Biochemist: The target is a DUF4180 domain-containing protein: MKEKTIISHKNDGLTFLEIRSEEQFINNVQDVPDLFGELYGQYYDGIILYERNITPDFFDLQTKLAGEILQKFSNYRIRLVIVGDWSKYTSRSLEAFICESNRGKTVNFSSSPTEALELLSRIN

The starting nanobody, numbered sequentially along its chain, is: EVQLVESGGGLVQPGRSLTLSCAASGFTLEDSISGWYRQAPGKQRELVAAIVESSTYYADSVKGRFTISRDNAKNSIYLQMNSLRPEDTALYYCAAGRGGRPGAYWGQGTQVTVSS

The two are predicted to dock like this:
Amino acid sequence: MKEKTIISHKNDGLTFLEIRSEEQFINNVQDVPDLFGELYGQYYDGIILYERNITPDFFDLQTKLAGEILQKFSNYRIRLVIVGDWSKYTSRSLEAFICESNRGKTVNFSSSPTEALELLSRIN
Amino acid sequence: EVQLVESGGGLVQPGRSLTLSCAASGFTLEDSISGWYRQAPGKQRELVAAIVESSTYYADSVKGRFTISRDNAKNSIYLQMNSLRPEDTALYYCAAGRGGRPGAYWGQGTQVTVSS
Repeated sequence: MKEKTIISHKNDGLTFLEIRSEEQFINNVQDVPDLFGELYGQYYDGIILYERNITPDFFDLQTKLAGEILQKFSNYRIRLVIVGDWSKYTSRSLEAFICESNRGKTVNFSSSPTEALELLSRIN
Repeated sequence: EVQLVESGGGLVQPGRSLTLSCAASGFTLEDSISGWYRQAPGKQRELVAAIVESSTYYADSVKGRFTISRDNAKNSIYLQMNSLRPEDTALYYCAAGRGGRPGAYWGQGTQVTVSS
């Protein structure tokens, strides 16, 4: 049985769920609605995930997976921050994608869980 | 105006089946996260089942006995409850909404009582 530890963060009337797992559990677009359903018993405005929990194919823009996944979060109005080490990616197209995503409110890329919480609070 | 209307509750004997229905108006269930909650006397409201697109989730206490489904043409969700037990006795609520905010919209509830 794969186990996720869910940590609730409350700040300024907003609730964010940080999901801690050593497993890669976002492998395709359909895993996003699966996660939303699993978490439905809890109140949340956004989700914090880690790079290790997401298939590397997400970061290969030729797969279109990143765009499809971000669209799911946008469609359901659920905010996402992905925590990871973004400096290791050298593709100019991926850097531009991360930069453009970080200009918006729906999905952001951050380098630490502390930064993730600050970003989610400031979007308010 | 958004409404969720539950129906199908009642008094049934243990081991029997019951189907709950929830019809939505004022918004489209297909584009939302929706599900069923229940609240027994003296207990907190708990999630029973949820449906998001084709994905379903079930509380451990009902897995294998209950099935959630959605009929997009009727803008309705259903809960098929098989092998009912006395501990399933509760007020059952339909809930829906966008985002991770369960109960942005709630029905008034339908009572299910499982008793000899």

Structural biologist: Every structure and effect we discuss is computed rather than measured.

Biochemist: Take A50T+E53Q+S54N+G100I. Binder A50 rests on target Y40, S54 grazes Q30, and G100 shares a backbone hydrogen bond with Y44. Binder E53 touches target P33, hydrogen-bonds to Y76 and forms a salt bridge with K72. Is this variant favourable for binding?

Structural biologist: No, it is predicted to be unfavourable. No reliable bound arrangement emerges, so the contacts cannot single out a cause.

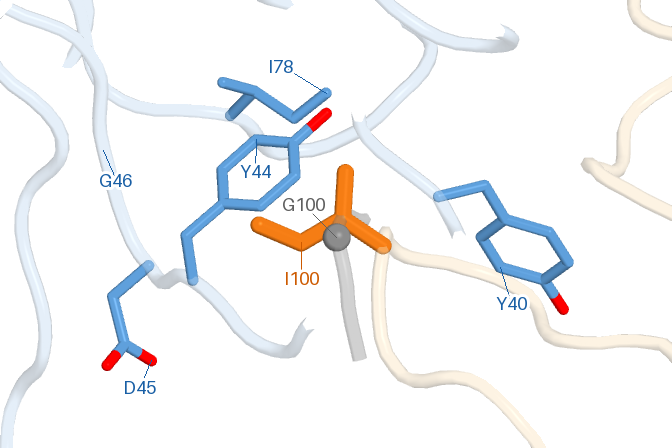
G100I near target Y40, Y44, D45 and I78, with the old residue gray, the new one orange and the target blue. Here and below, any dashes link polar atoms that lie close in one sampled model; some don't hold up in repeat predictions, and the text doesn't count them.

Biochemist: E53D+Y57N alters that K72 partner and binder Y57, which lies against target G37 and E38. Is it a weaker or stronger partner?

Structural biologist: Apparently neither, by prediction, so the start remains the running best. Binder D53 keeps the salt bridge but no longer nestles against target Y76, and N57 touches only target G37.

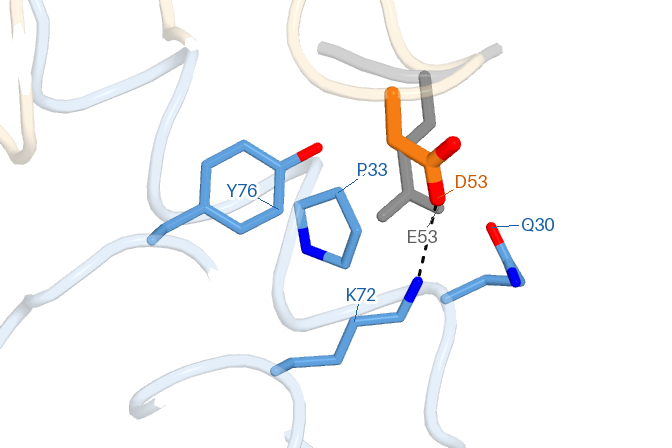
E53D beside target P33, K72 and Y76.

Biochemist: E53D+Y57N+R98L+P102E also replaces binder R98, against the like-charged target R77, and binder P102, against target Y40. Does it bind more tightly than the running best?

Structural biologist: No, predicted binding is weaker, with no dependable placement. Since the first pair is neutral, R98L, P102E or both are probably responsible.

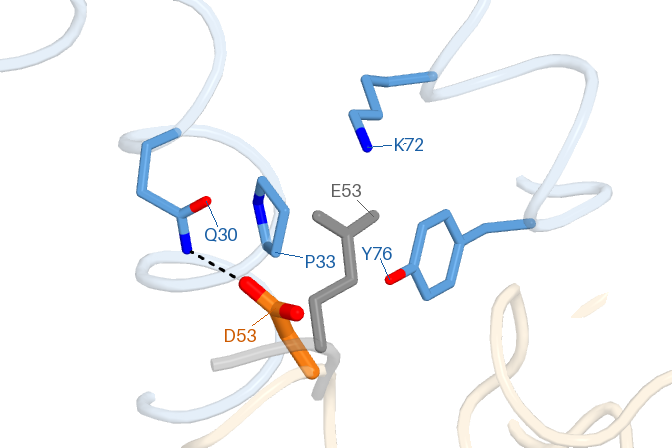
E53D with target Q30, P33, K72 and Y76.

Biochemist: Is Y57N alone favourable, removing the ring from target G37 and E38?

Structural biologist: Yes, it is modelled as favourable and becomes the running best. N57 retains only the G37 contact, which doesn't explain the gain. The result suggests that E53D cancels this benefit when the two are paired.

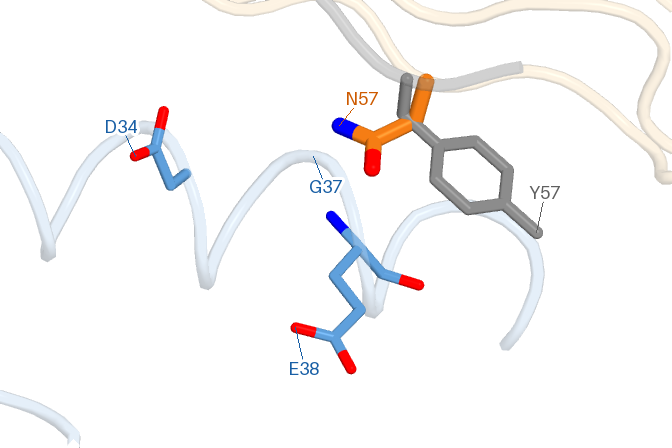
Y57N beside target D34, G37 and E38.

Biochemist: Binder N57 now touches target G37, and P102 touches target Y40 and Y43. Is N57W+P102L weaker or stronger?

Structural biologist: Weaker, the prediction suggests. W57 reaches target Y40, L102 finds no stable contact, and binder I33 loses its contact with target F36 and its hydrogen bond to Y40. The added bulk may unsettle the seating around Y40.

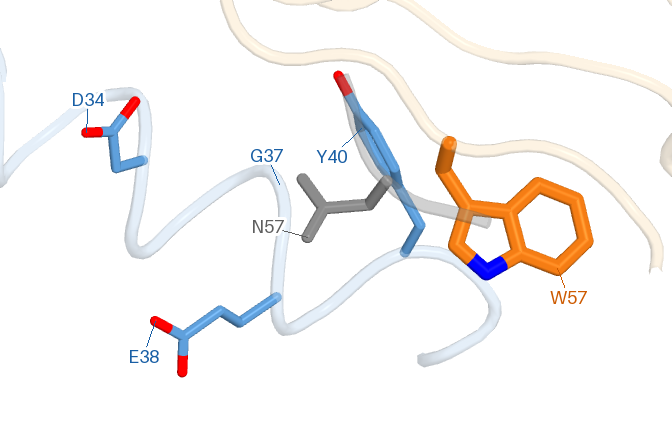
N57W among target G37, E38 and Y40.

Biochemist: Binder G99 and G100 hydrogen-bond, backbone to backbone, with target Y76 and Y44. Does G99V+G100I bind more tightly?

Structural biologist: No, computed binding is far weaker. V99 meets target R77 and I100 meets Y44 and I78, but both backbone bonds vanish. Branched side chains probably hinder a loop shape that glycine allows.

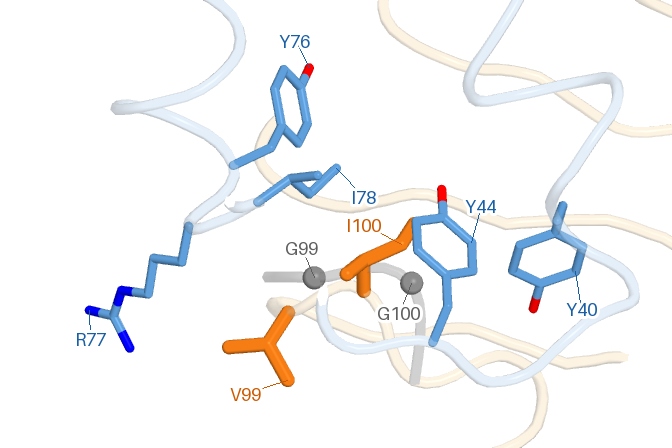
G99V and G100I near target Y44, Y76, R77 and I78.

Biochemist: Binder I33 sits against target F36, Y40 and Y76, with a backbone hydrogen bond to Y40. Its neighbours S32 and S34 skim Y76 and Y40, while G100 bonds to target Y44. Is S32Y+I33V+S34T+G100K favourable?

Structural biologist: No, unfavourable in the prediction. Y32 and T34 remain marginal, and V33 loses F36 and the hydrogen bond. K100 trades its backbone bond for contact with target D45, which loses its salt bridge to binder R101. Any of these losses could matter.

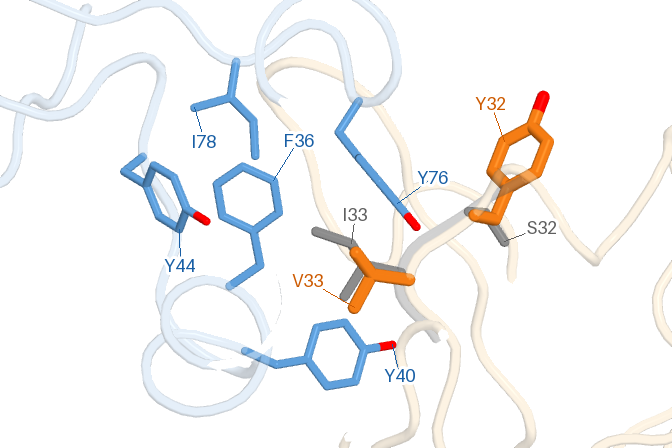
I33V and S32Y near target F36, Y40 and Y76.

Biochemist: I33M replaces the isoleucine in that same aromatic cluster. A weaker or stronger partner?

Structural biologist: Apparently neither, as modelled, so it is not kept. Methionine touches the same rings without the backbone bond, and seems an adequate hydrophobic substitute.

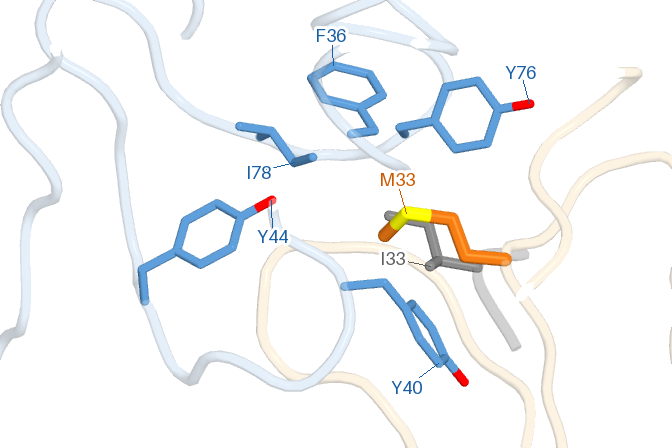
I33M among target F36, Y40 and Y76.

Biochemist: I33M+P102R also replaces the proline resting on target Y40 and Y43. Does it bind more tightly?

Structural biologist: Yes, predicted binding is tighter, and both substitutions carry forward. M33 additionally reaches target I78, and R102 takes over the salt bridge to target D45 from binder R101, although G100 loses its backbone bond. With I33M neutral alone, P102R likely supplies the gain, at least alongside methionine.

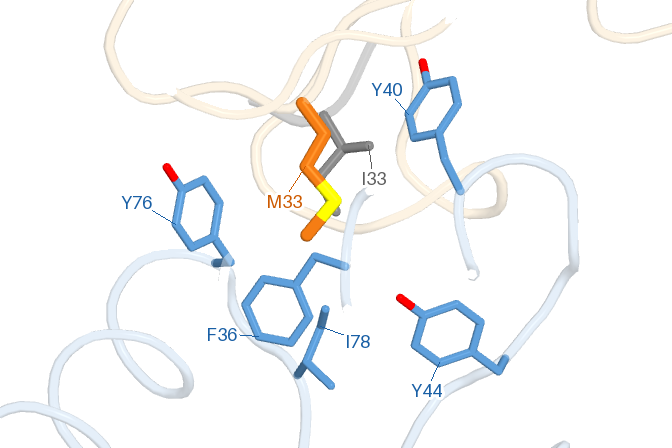
I33M with target F36, Y40, Y76 and I78.

Biochemist: Binder D31 and S34 only brush target Y76 and Y40, N57 hydrogen-bonds to the backbone of target G37, and G97 has no consistent partner. Is D31Y+S34D+N57H+G97R favourable?

Structural biologist: Yes, it is computed to be favourable and becomes the running best. Y31 lies against target N75 and Y76, while binder D34 stays peripheral. H57 touches target G37 and E38, bonding to the latter's backbone. R97 lies along target Y40 and Y43 and hydrogen-bonds to the backbones of Y40 and Q42. The broader interface plausibly helps, but no substitution is isolated.

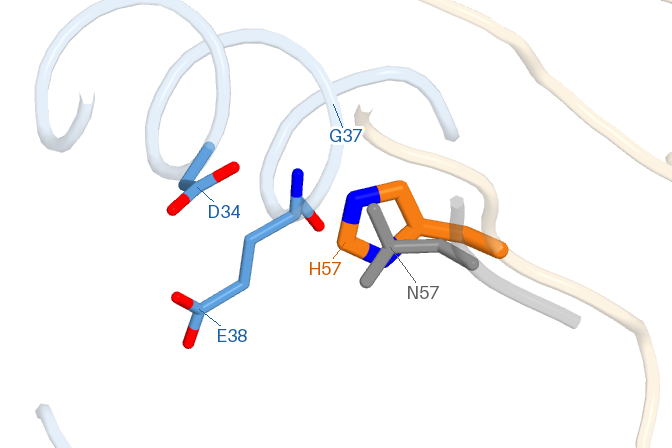
N57H beside target D34, G37 and E38.

Biochemist: Binder G99 pairs with the backbone of target Y76. Is G99D weaker or stronger?

Structural biologist: Weaker, it appears from the model. D99 gains a salt bridge to target R77, but the backbone bond goes, and binder R98 no longer rests on Y76 and R77. Charge pairing apparently cannot replace the close fit of glycine.

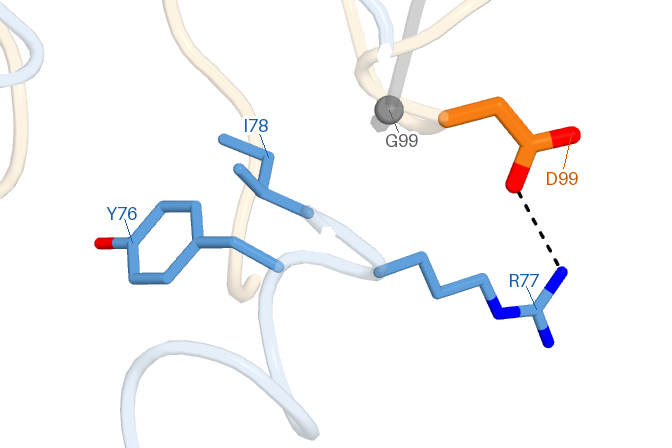
G99D beside target Y76, R77 and I78.

Biochemist: R97W replaces the arginine bonded to the backbones of target Y40 and Q42. Does it bind more tightly?

Structural biologist: No, binding is expected to weaken. Tryptophan contacts target Y43, Y44 and I78 but makes neither bond, suggesting that arginine's hydrogen-bond donors matter more here than hydrophobic surface.

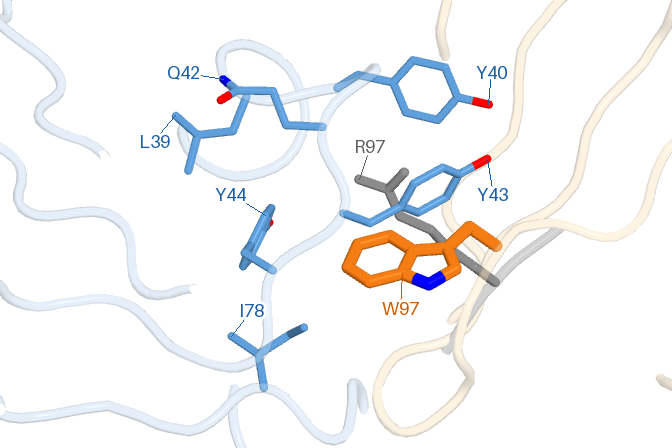
R97W among target Y40, Q42, Y43, Y44 and I78.

Biochemist: Binder Y31 leans on target N75 and Y76, while S54 has no lasting contact. Is Y31F+S54G favourable?

Structural biologist: Neutral by prediction, so the running best stands. F31 keeps N75, and G54 just grazes target Q30. The tyrosine hydroxyl seems dispensable in this pairing.

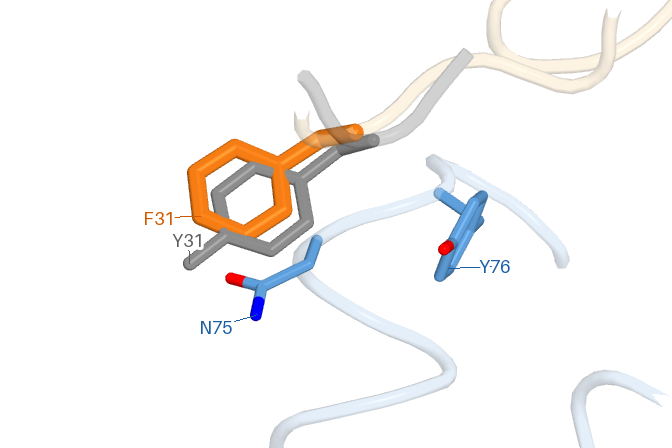
Y31F beside target N75 and Y76.

Biochemist: Binder G35 makes a backbone hydrogen bond to target Y40, and A104 touches target Y43. Is G35A+A104V weaker or stronger?

Structural biologist: Weaker, as computed. V104 keeps Y43, but A35 presses against Y40 instead of bonding, and binder R97 also loses its bond to Y40. The added methyl may crowd that tyrosine, though V104 could contribute.

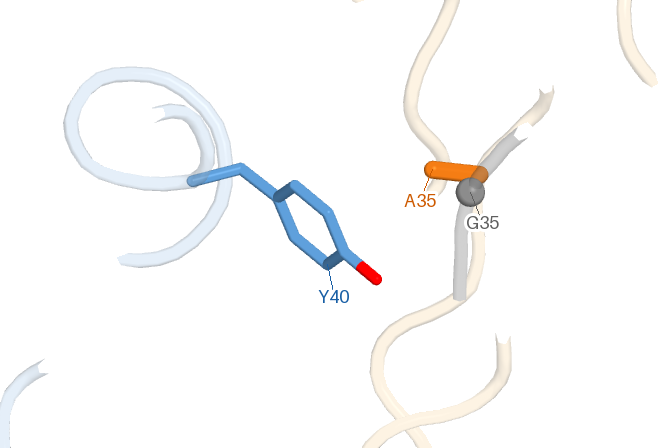
G35A beside target Y40.

Biochemist: A50W+A104M replaces alanines touching target Y40 and Y43, respectively. Does it bind more tightly?

Structural biologist: No, modelled binding is weaker. Both new side chains meet Y40, and W50 also reaches target G37. Binder H57 loses G37 and V52 loses target F36, so the bulk may push the surfaces apart.

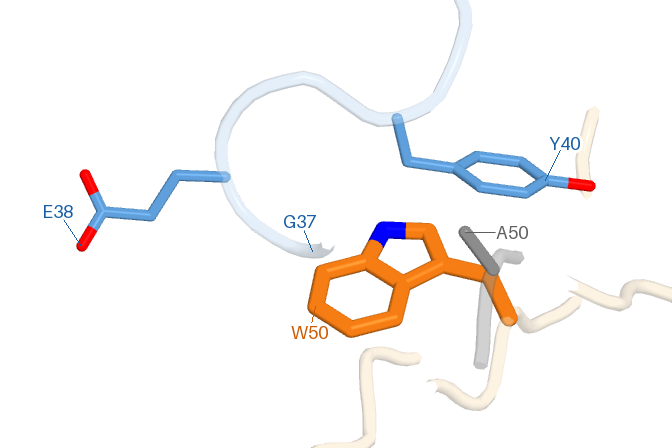
A50W near target G37, E38 and Y40.

Biochemist: Binder Y31 contacts target N75 and Y76, and S55 hydrogen-bonds to target D34. Is Y31F+S55D favourable?

Structural biologist: No, the prediction is unfavourable. F31 keeps both contacts, while D55 loses the hydrogen bond and puts a negative charge beside target D34. Repulsion is the likely cause, though S55D is not tested alone.

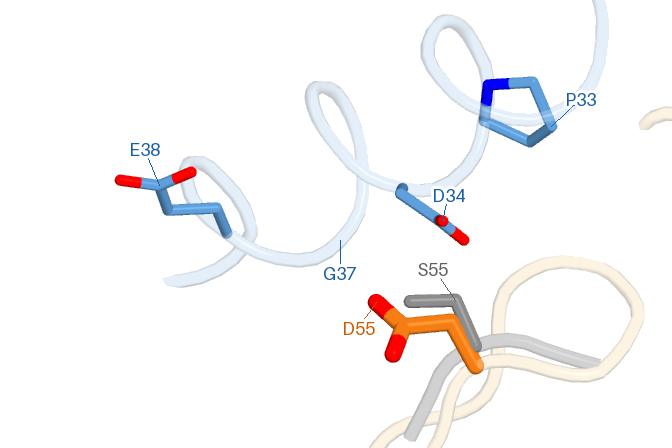
S55D near target P33, D34, G37 and E38.

Biochemist: Binder E53 engages target P33, K72 and Y76, and R101 rests on target Y43. Is E53S+R101N weaker or stronger?

Structural biologist: Far weaker, by prediction. S53 keeps only P33, while N101 retains Y43 and adds a backbone bond to target Y44. Losing the K72 salt bridge and Y76 hydrogen bond probably hurts, but the substitutions cannot be separated.

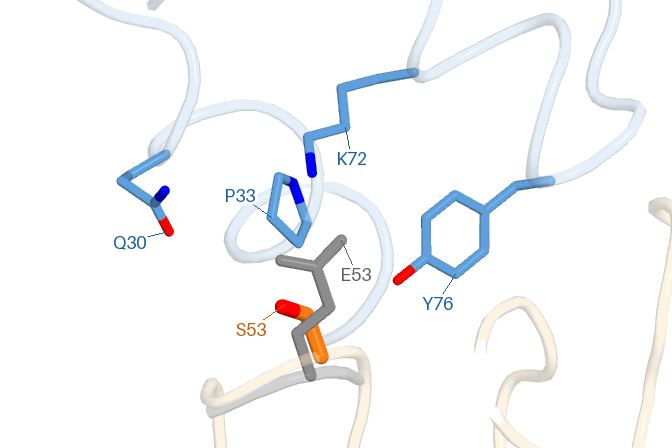
E53S beside target P33, K72 and Y76.

Biochemist: Which design is best overall?

Structural biologist: The one carrying D31Y+I33M+S34D+Y57H+G97R+P102R, predicted to bind far better than the start, with a confidently modelled interface: EVQLVESGGGLVQPGRSLTLSCAASGFTLEYSMDGWYRQAPGKQRELVAAIVESSTHYADSVKGRFTISRDNAKNSIYLQMNSLRPEDTALYYCAARRGGRRGAYWGQGTQVTVSS

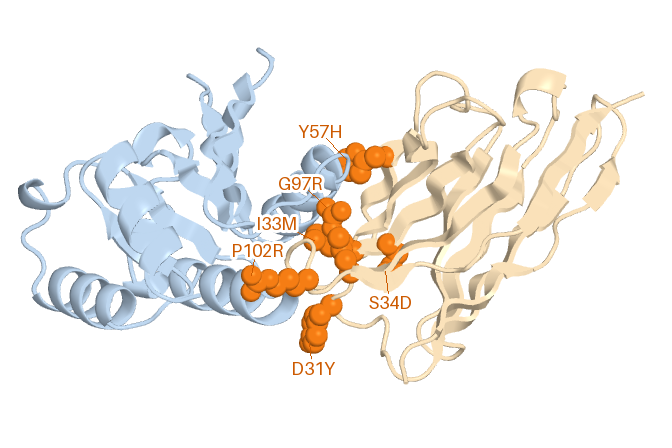
The final complex, with the target pale blue, the binder pale orange and side chains that differ from the start as orange spheres.

Biochemist: What does this target want from a binder?

Structural biologist: The predictions favour covering its aromatic residues while hydrogen-bonding to the nearby backbone. Hydrophobic side chains at binder 33 and 52 cover target F36 and Y76, with a ring at binder 31 beside target N75. Binder Y37, L47 and small residues at 35 and 50 surround target Y40, and arginine at 97 bonds to its backbone. Around this core, they favour glutamate at binder 53 for target K72, serine at 55 for target D34, asparagine or histidine at 57 over target G37, and arginine at 102 near target D45.

They also favour keeping glycine at binder 99 and probably 100, and avoiding extra bulk at 35, 50 and 104, negative charge facing target D34, and new side-chain contacts gained by giving up the backbone bonds of binder 97 and 99.